The target is a PAS fold-4 domain-containing protein from the Bacteroidota/Chlorobiota group, possibly just one domain of it.

Target sequence: MYTSSPLQSLDLDTMMSFVSTVLAEMNLGLLIYHLEDPEDPLSLRLIYANAKASEYTGSDLAPLTGLTIAEAFPPLAATDLPDIYADMARGGHSRNLGTFEYPGDGRIEHSYYAVRAFPMPAHCVGIVFENITLRKQLEALIRKERQPGSS

Starting binder sequence: MSREELGLQMIASILANTIADYKERREENGDDEYDEDIEILEPLLKIVGRALAGEDDAPEEFREILRRYQ

Backbone model:
Amino acid sequence: MYTSSPLQSLDLDTMMSFVSTVLAEMNLGLLIYHLEDPEDPLSLRLIYANAKASEYTGSDLAPLTGLTIAEAFPPLAATDLPDIYADMARGGHSRNLGTFEYPGDGRIEHSYYAVRAFPMPAHCVGIVFENITLRKQLEALIRKERQPGSS
Amino acid sequence: MSREELGLQMIASILANTIADYKERREENGDDEYDEDIEILEPLLKIVGRALAGEDDAPEEFREILRRYQ
Repeated sequence: MYTSSPLQSLDLDTMMSFVSTVLAEMNLGLLIYHLEDPEDPLSLRLIYANAKASEYTGSDLAPLTGLTIAEAFPPLAATDLPDIYADMARGGHSRNLGTFEYPGDGRIEHSYYAVRAFPMPAHCVGIVFENITLRKQLEALIRKERQPGSS
Repeated sequence: MSREELGLQMIASILANTIADYKERREENGDDEYDEDIEILEPLLKIVGRALAGEDDAPEEFREILRRYQ
């Protein structure tokens, strides 16, 4: 008896790798967290990071999969991002979070990111981001050059 | 829901939100910088949506794309 269905012929790992590569070619970092405990935002566990996310942070993120958000990215534990991400994992709305300043840790340098977060199935949240550190530095320099009254 | 269906829903979420982000940027900036990216992403999202809706040909269409992209 033929038991294959059209969906069962799809290799999920290959599909995910393809989509991840497409985003990377568009210069987009991708992270996915799973909310392990709906009542605890710090139970967000990193389950996926694409190659562009590693490039943008300057750190290989693949070994960090399996860690909680606080273990993987300690400075985030003191921000409102875990609460925001947990809300999305529970079925909230996608949000353009704007510019986020990462103050740095022993792995990732002080940097700035443009961040969008969105709900995903199975209590997951997706994060698409770009590194905008150079742009922020140039903007600050230009503003400083144009400040009136610096006499 | 099946493992494959869940995976397709996750991929649909990624594609839809990226397209929405690019459309927002295009409207804010008044330029066409993101048109090529949207033109790549929208057909992919359509195929994924058709596969989730149970259209028998859609999974094979997606496999063909995967094969070509390599």

All structures and binding effects described here are computed predictions, not laboratory measurements.

## Mutant 1

The template, meaning the best design so far, is initially the starting binder. What does L41->H do in its second helix?

Predicted affinity falls. Histidine keeps leucine's contact with target M26 and adds V22, but binder I40 loses M26. A polar ring probably suits this greasy patch less well.

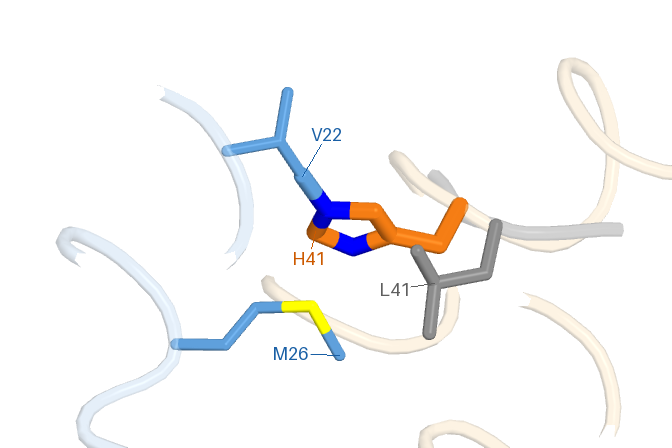
L41->H beside target V22 and M26, with the old side chain gray, the new one orange and target residues blue. These views use one predicted model apiece and draw its polar contacts as dashes; some don't hold up in repeat predictions, and the text doesn't count them.

## Mutant 2

How does F62->V fare in helix 3?

It is predicted to be very harmful. Phenylalanine packs against target M15 and F18, whereas valine touches only L10, apparently too short to fill the same space.

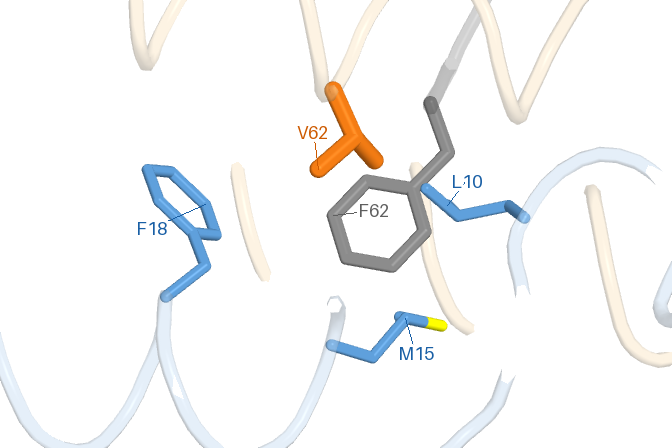
F62->V with target L10, M15 and F18.

## Mutant 3

Does D21->E in helix 1 matter?

Predicted affinity is essentially unchanged, and the template stays. Both acids form a salt bridge with target R116, which suggests that charge matters more than length here.

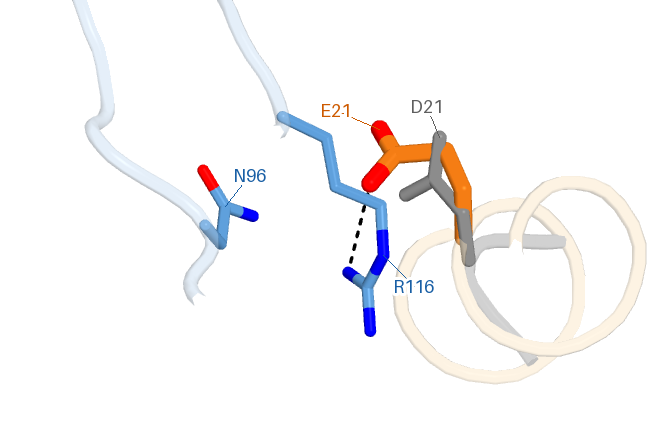
D21->E with target N96 and R116.

## Mutant 4

What follows from I40->W in helix 2?

Predicted affinity is lower. Isoleucine rests against target M26, while tryptophan only grazes M26 and F18. The larger side chain seems to fit less snugly.

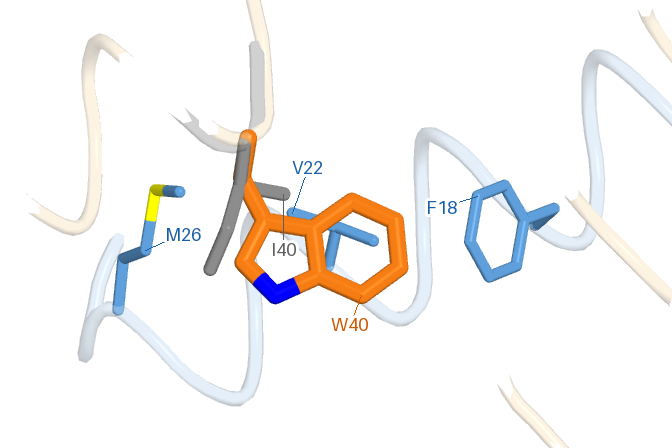
I40->W with target F18, V22 and M26.

## Mutant 5

What happens with L8->Y in helix 1 and F62->Q in helix 3?

Predicted affinity falls steeply. Binder position 8 trades target L10 and M15 for L7 and L12. Q62, like valine earlier, touches L10 but loses M15 and F18. That repeated loss is a plausible cause, though neither substitution is isolated.

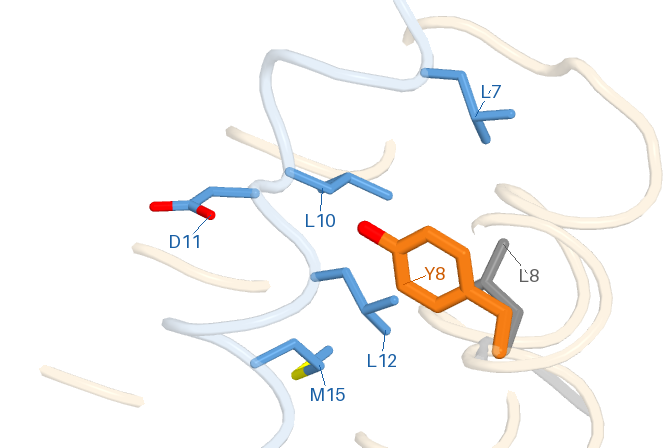
L8->Y with target L7, L10, L12 and M15.

## Mutant 6

What is the effect of M10->T in helix 1?

The substitution is predicted to be harmful. Methionine spans target M120 and P121, but threonine reaches only M120, probably because it is shorter.

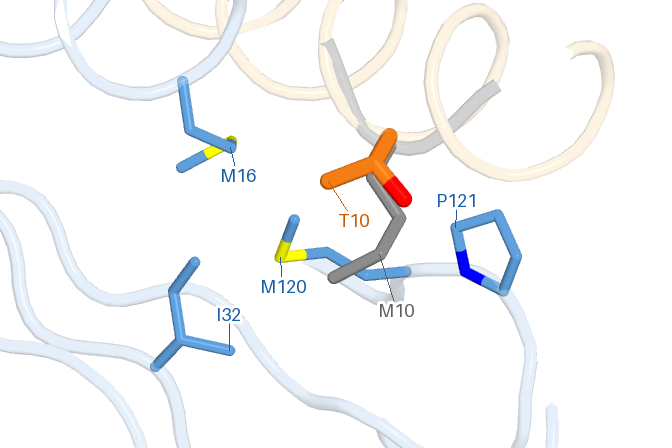
M10->T with target M120 and P121.

## Mutant 7

How do L8->T, L15->Y, D56->W and F62->L fare together?

Predicted affinity is far lower, and the binder cannot be placed reliably. In the template, L8 and F62 both cover target M15, while L15 and loop residue D56 only brush the target. Shrinking the first pair may strip important packing, but any of the four could contribute.

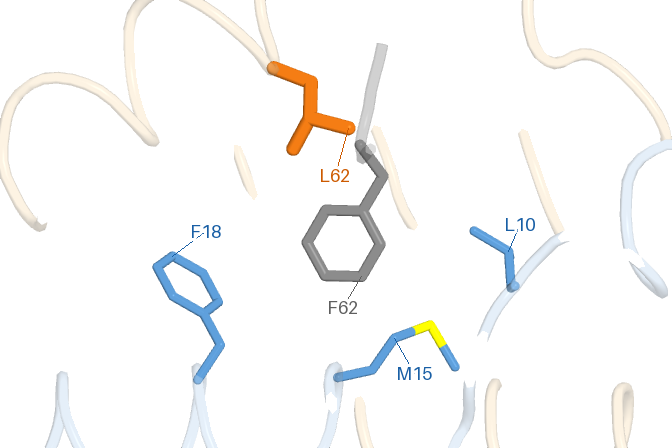
F62->L laid onto the template's pose, with target L10, M15 and F18.

## Mutant 8

What comes of combining L6->M, I40->A, A51->N and P59->S?

Predicted affinity falls. Binder position 6 keeps target A122 but loses P121, and A40 scarcely reaches M26. N51 and S59 make no lasting contact, where alanine grazed target L7 and proline covered P6 and L10. The cost may be spread across these nonpolar contacts.

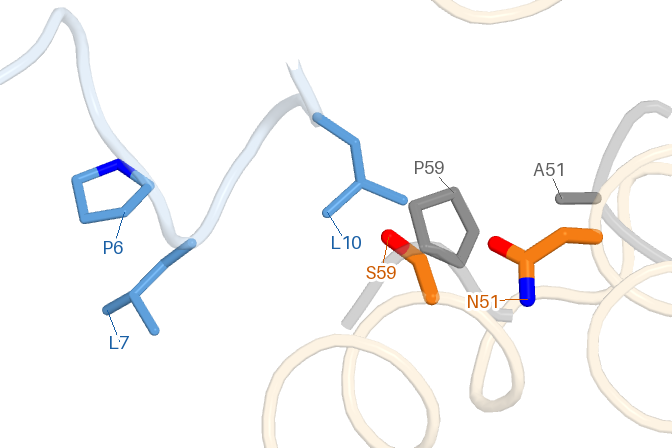
P59->S and A51->N with target P6, L7 and L10.

## Mutant 9

What do R3->Q, L6->F and G7->Q in helix 1 do alongside L41->Y?

The set is predicted to be very harmful, leaving the binding position uncertain. The template's R3 and G7 skim target L12, its L6 meets P121 and A122, and its L41 meets M26. Larger side chains could crowd these sites, but no new contacts can be trusted to show it.

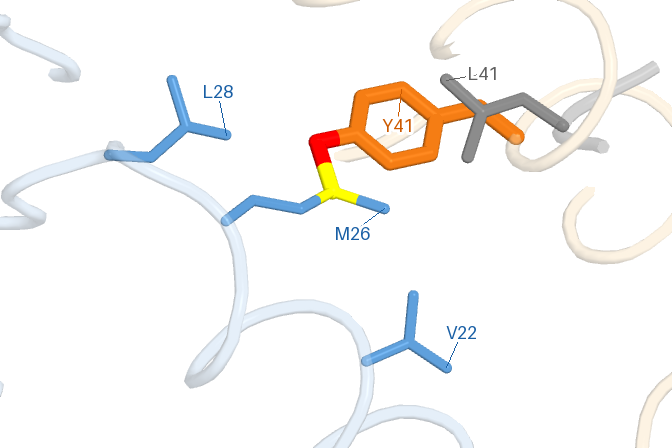
L41->Y with target V22, M26 and L28.

## Mutant 10

What happens when G7->F, L8->Y, I14->F and P59->F add aromatic rings?

Predicted affinity drops sharply, and no dependable arrangement emerges. The template's I14 already nestles among target M16, L23, F118 and M120, so a ring may overfill that pocket. The other substitutions, near target P6, L10, L12 and M15, could also be responsible.

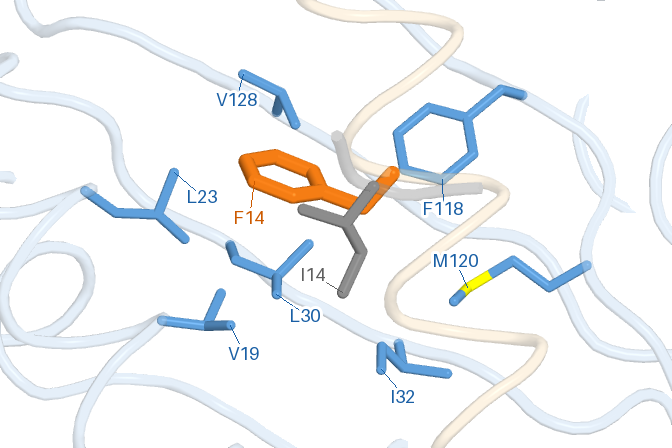
I14->F with target V19, L23, F118 and M120.

## Mutant 11

How does L66->M in helix 3 compare?

Predicted affinity rises, and this mutant becomes the template. Methionine retains leucine's contacts with target M15 and F18 and adds T14. Its flexible chain may settle better against this helix. Elsewhere, binder L8, M10 and L15 gain packing, while N17 loses a hydrogen bond to target S94.

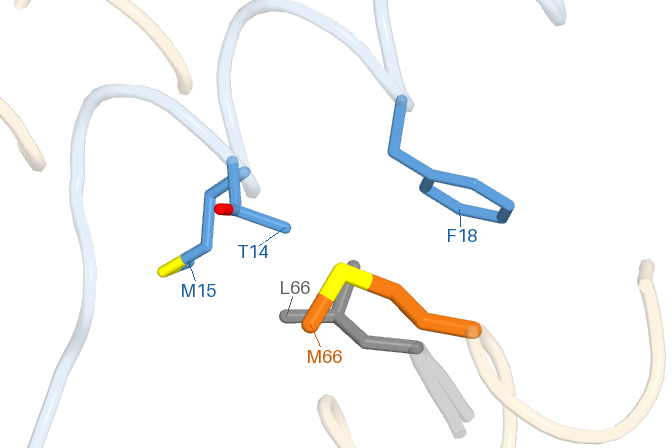
L66->M with target T14, M15 and F18.

## Mutant 12

What do D37->F and L44->R do in helix 2?

Predicted affinity is much lower. Position 37 still meets target M26 and position 44 still meets F18, but the binder shifts, and its E4 and L8 lose contacts. A charge against nonpolar F18 is a likely problem, though the pair cannot be separated.

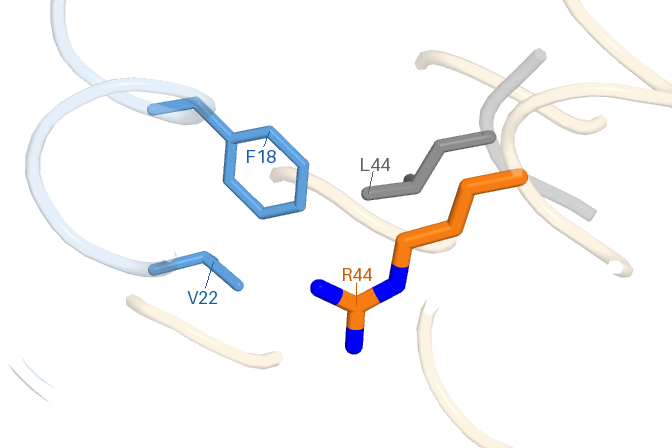
L44->R with target F18 and V22.

## Mutant 13

What about L41->R alone?

It is predicted to be very harmful. Arginine keeps the contact with target M26 and hydrogen-bonds to the backbone of V22, but binder I14 loses target M16. Together with the histidine result, this suggests that the site prefers a nonpolar side chain.

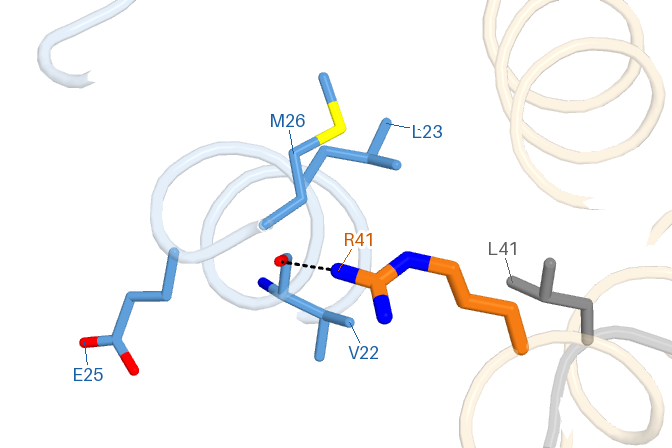
L41->R with target V22, L23, E25 and M26.

## Mutant 14

Does M66->H make a difference?

It is predicted to be harmless but no improvement, so methionine stays. Histidine keeps target F18 and loses T14 and M15, while binder N17 regains its bond to target S94. Those lost contacts may therefore be dispensable or offset.

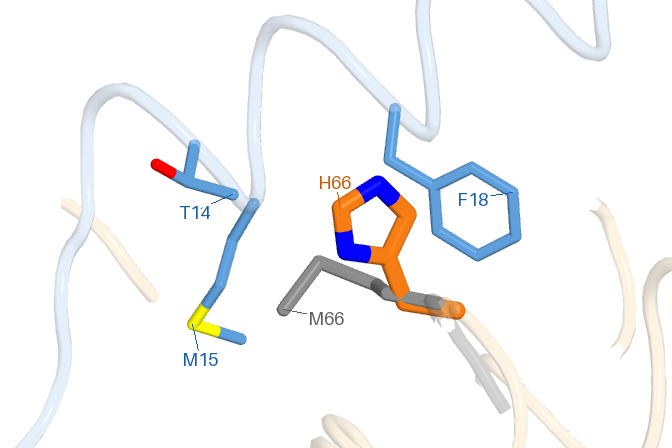
M66->H with target T14, M15 and F18.

## Mutant 15

How does M10->Q fare with D37->Y?

The pair is predicted to be helpful, and both enter the template. Glutamine loses target C124 but, unlike threonine, spans M120 and P121. Tyrosine replaces an acid against target M26, plausibly a better match for that nonpolar side chain. Neither substitution can be credited alone.

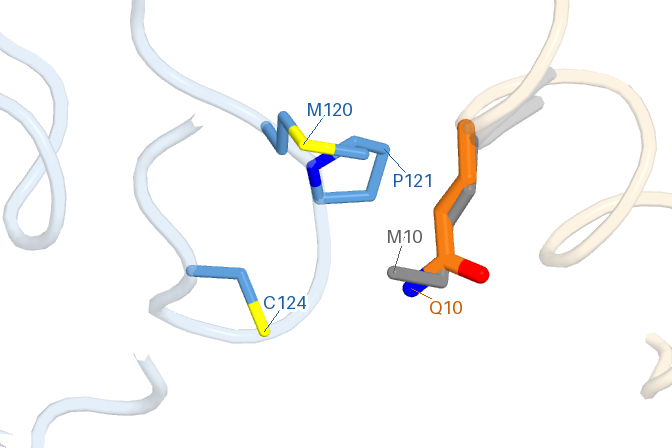
M10->Q with target M120, P121 and C124.

## Mutant 16

What does M66->Y do?

Predicted affinity falls. Of target T14, M15 and F18, tyrosine retains only F18. The tolerated histidine does the same, so contacts do not explain the difference, though the larger ring might.

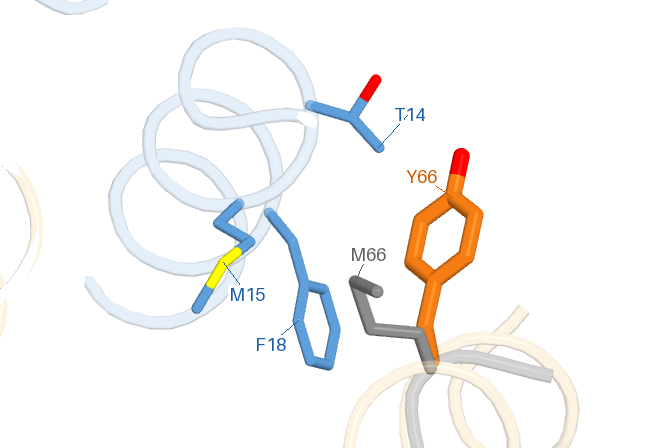
M66->Y with target T14, M15 and F18.

## Mutant 17

What results from G7->A, I14->V, R25->F and I40->W?

Predicted affinity is far lower. Binder A7 now packs against target L12, V14 exchanges M16 for L23, and W40 reaches V22 as well as M26. F25 lies against target R116 but cannot keep arginine's salt bridge to E130. That loss may contribute, as may the tryptophan, which is unfavorable alone.

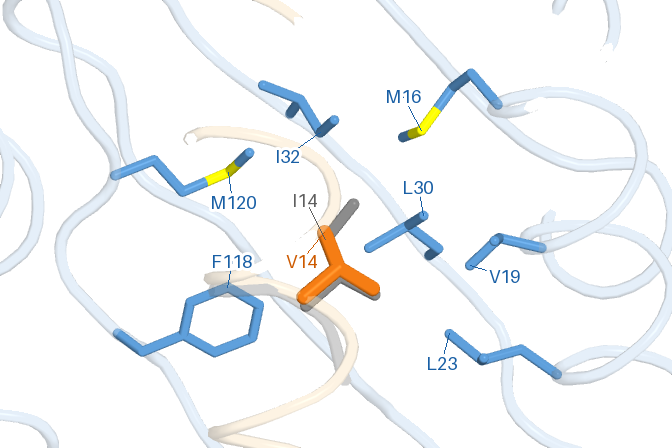
I14->V with target M16, L23, F118 and M120.

## Mutant 18

How does N17->A in helix 1 fare?

Predicted affinity holds about level, and the template stays. Alanine touches target F118 just as asparagine does, and binder S13 gains M120. The amide appears unnecessary.

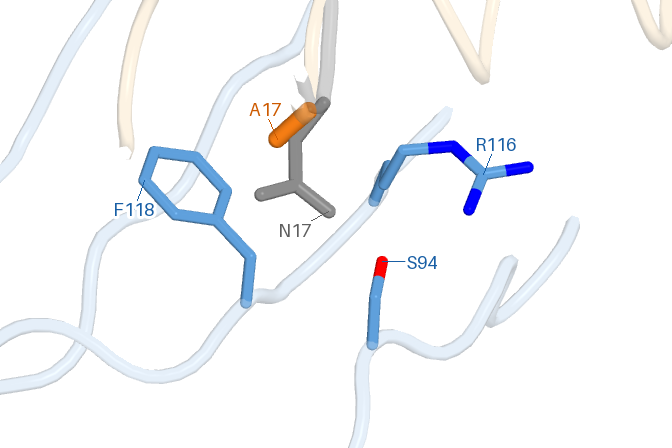
N17->A with target S94, R116 and F118.

## Mutant 19

What happens when E4->R, L6->I and A51->M join N17->A?

Predicted affinity is higher, and all four are kept. Binder R4 and I6 give up packing on target L7, P121 and A122, making only glancing contact, while A17 stays on F118. M51 reaches target M15, which alanine did not, although M66 loses it. Binder Q9 now meets target P121, and Q10 hydrogen-bonds to that proline's backbone. These gains may outweigh the losses, but no single substitution is shown to be responsible.

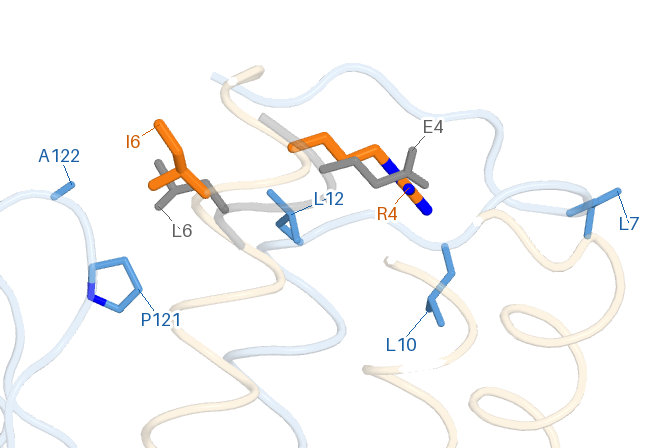
E4->R and L6->I with target L7, L10, L12, P121 and A122.

## What the predictions favor

Mutant 19 is the best design overall, with a confidently modelled interface and much higher predicted affinity than the starting binder. It carries E4->R, L6->I, M10->Q, N17->A, D37->Y, A51->M and L66->M.

Final binder sequence: MSRREIGLQQIASILAATIADYKERREENGDDEYDEYIEILEPLLKIVGRMLAGEDDAPEEFREIMRRYQ

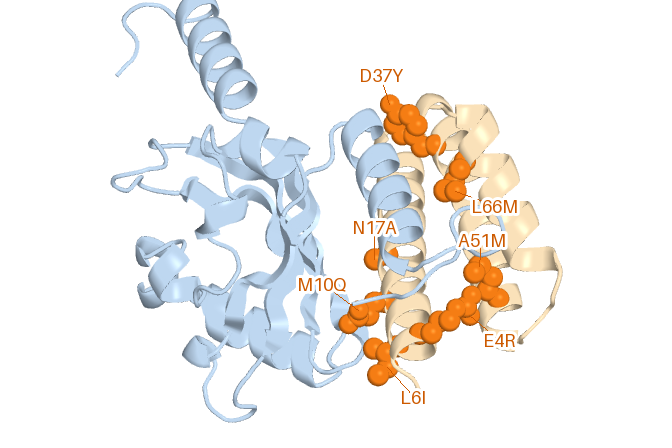
The final complex, with the target pale blue, the binder pale orange and side chains that differ from the start as orange spheres.

The predictions favor broad nonpolar coverage of the target helix bearing M15, F18 and M26. Binder F62 supplies a large ring against M15 and F18, supported by L8, L44, M51, I65, M66 and Y69. Position 66 does well with methionine or histidine. Around target M26, aliphatic side chains are favored at binder positions 40 and 41, with tyrosine accommodated at 37.

On the target's strands, the favored design places I14 against F118 and M120, and a side chain at position 10 long enough to reach P121. Alanine suffices at 17. It keeps complementary charges too, with an acid at binder position 21 for target R116, and binder R25 for target E130.

The predictions argue against shrinking binder F62, shortening position 10 to threonine, and placing histidine or arginine at 41, tryptophan at 40 or tyrosine at 66. Arginine at 44 and changes to L8, I14 or R25 also look risky, although that evidence comes only from combined substitutions.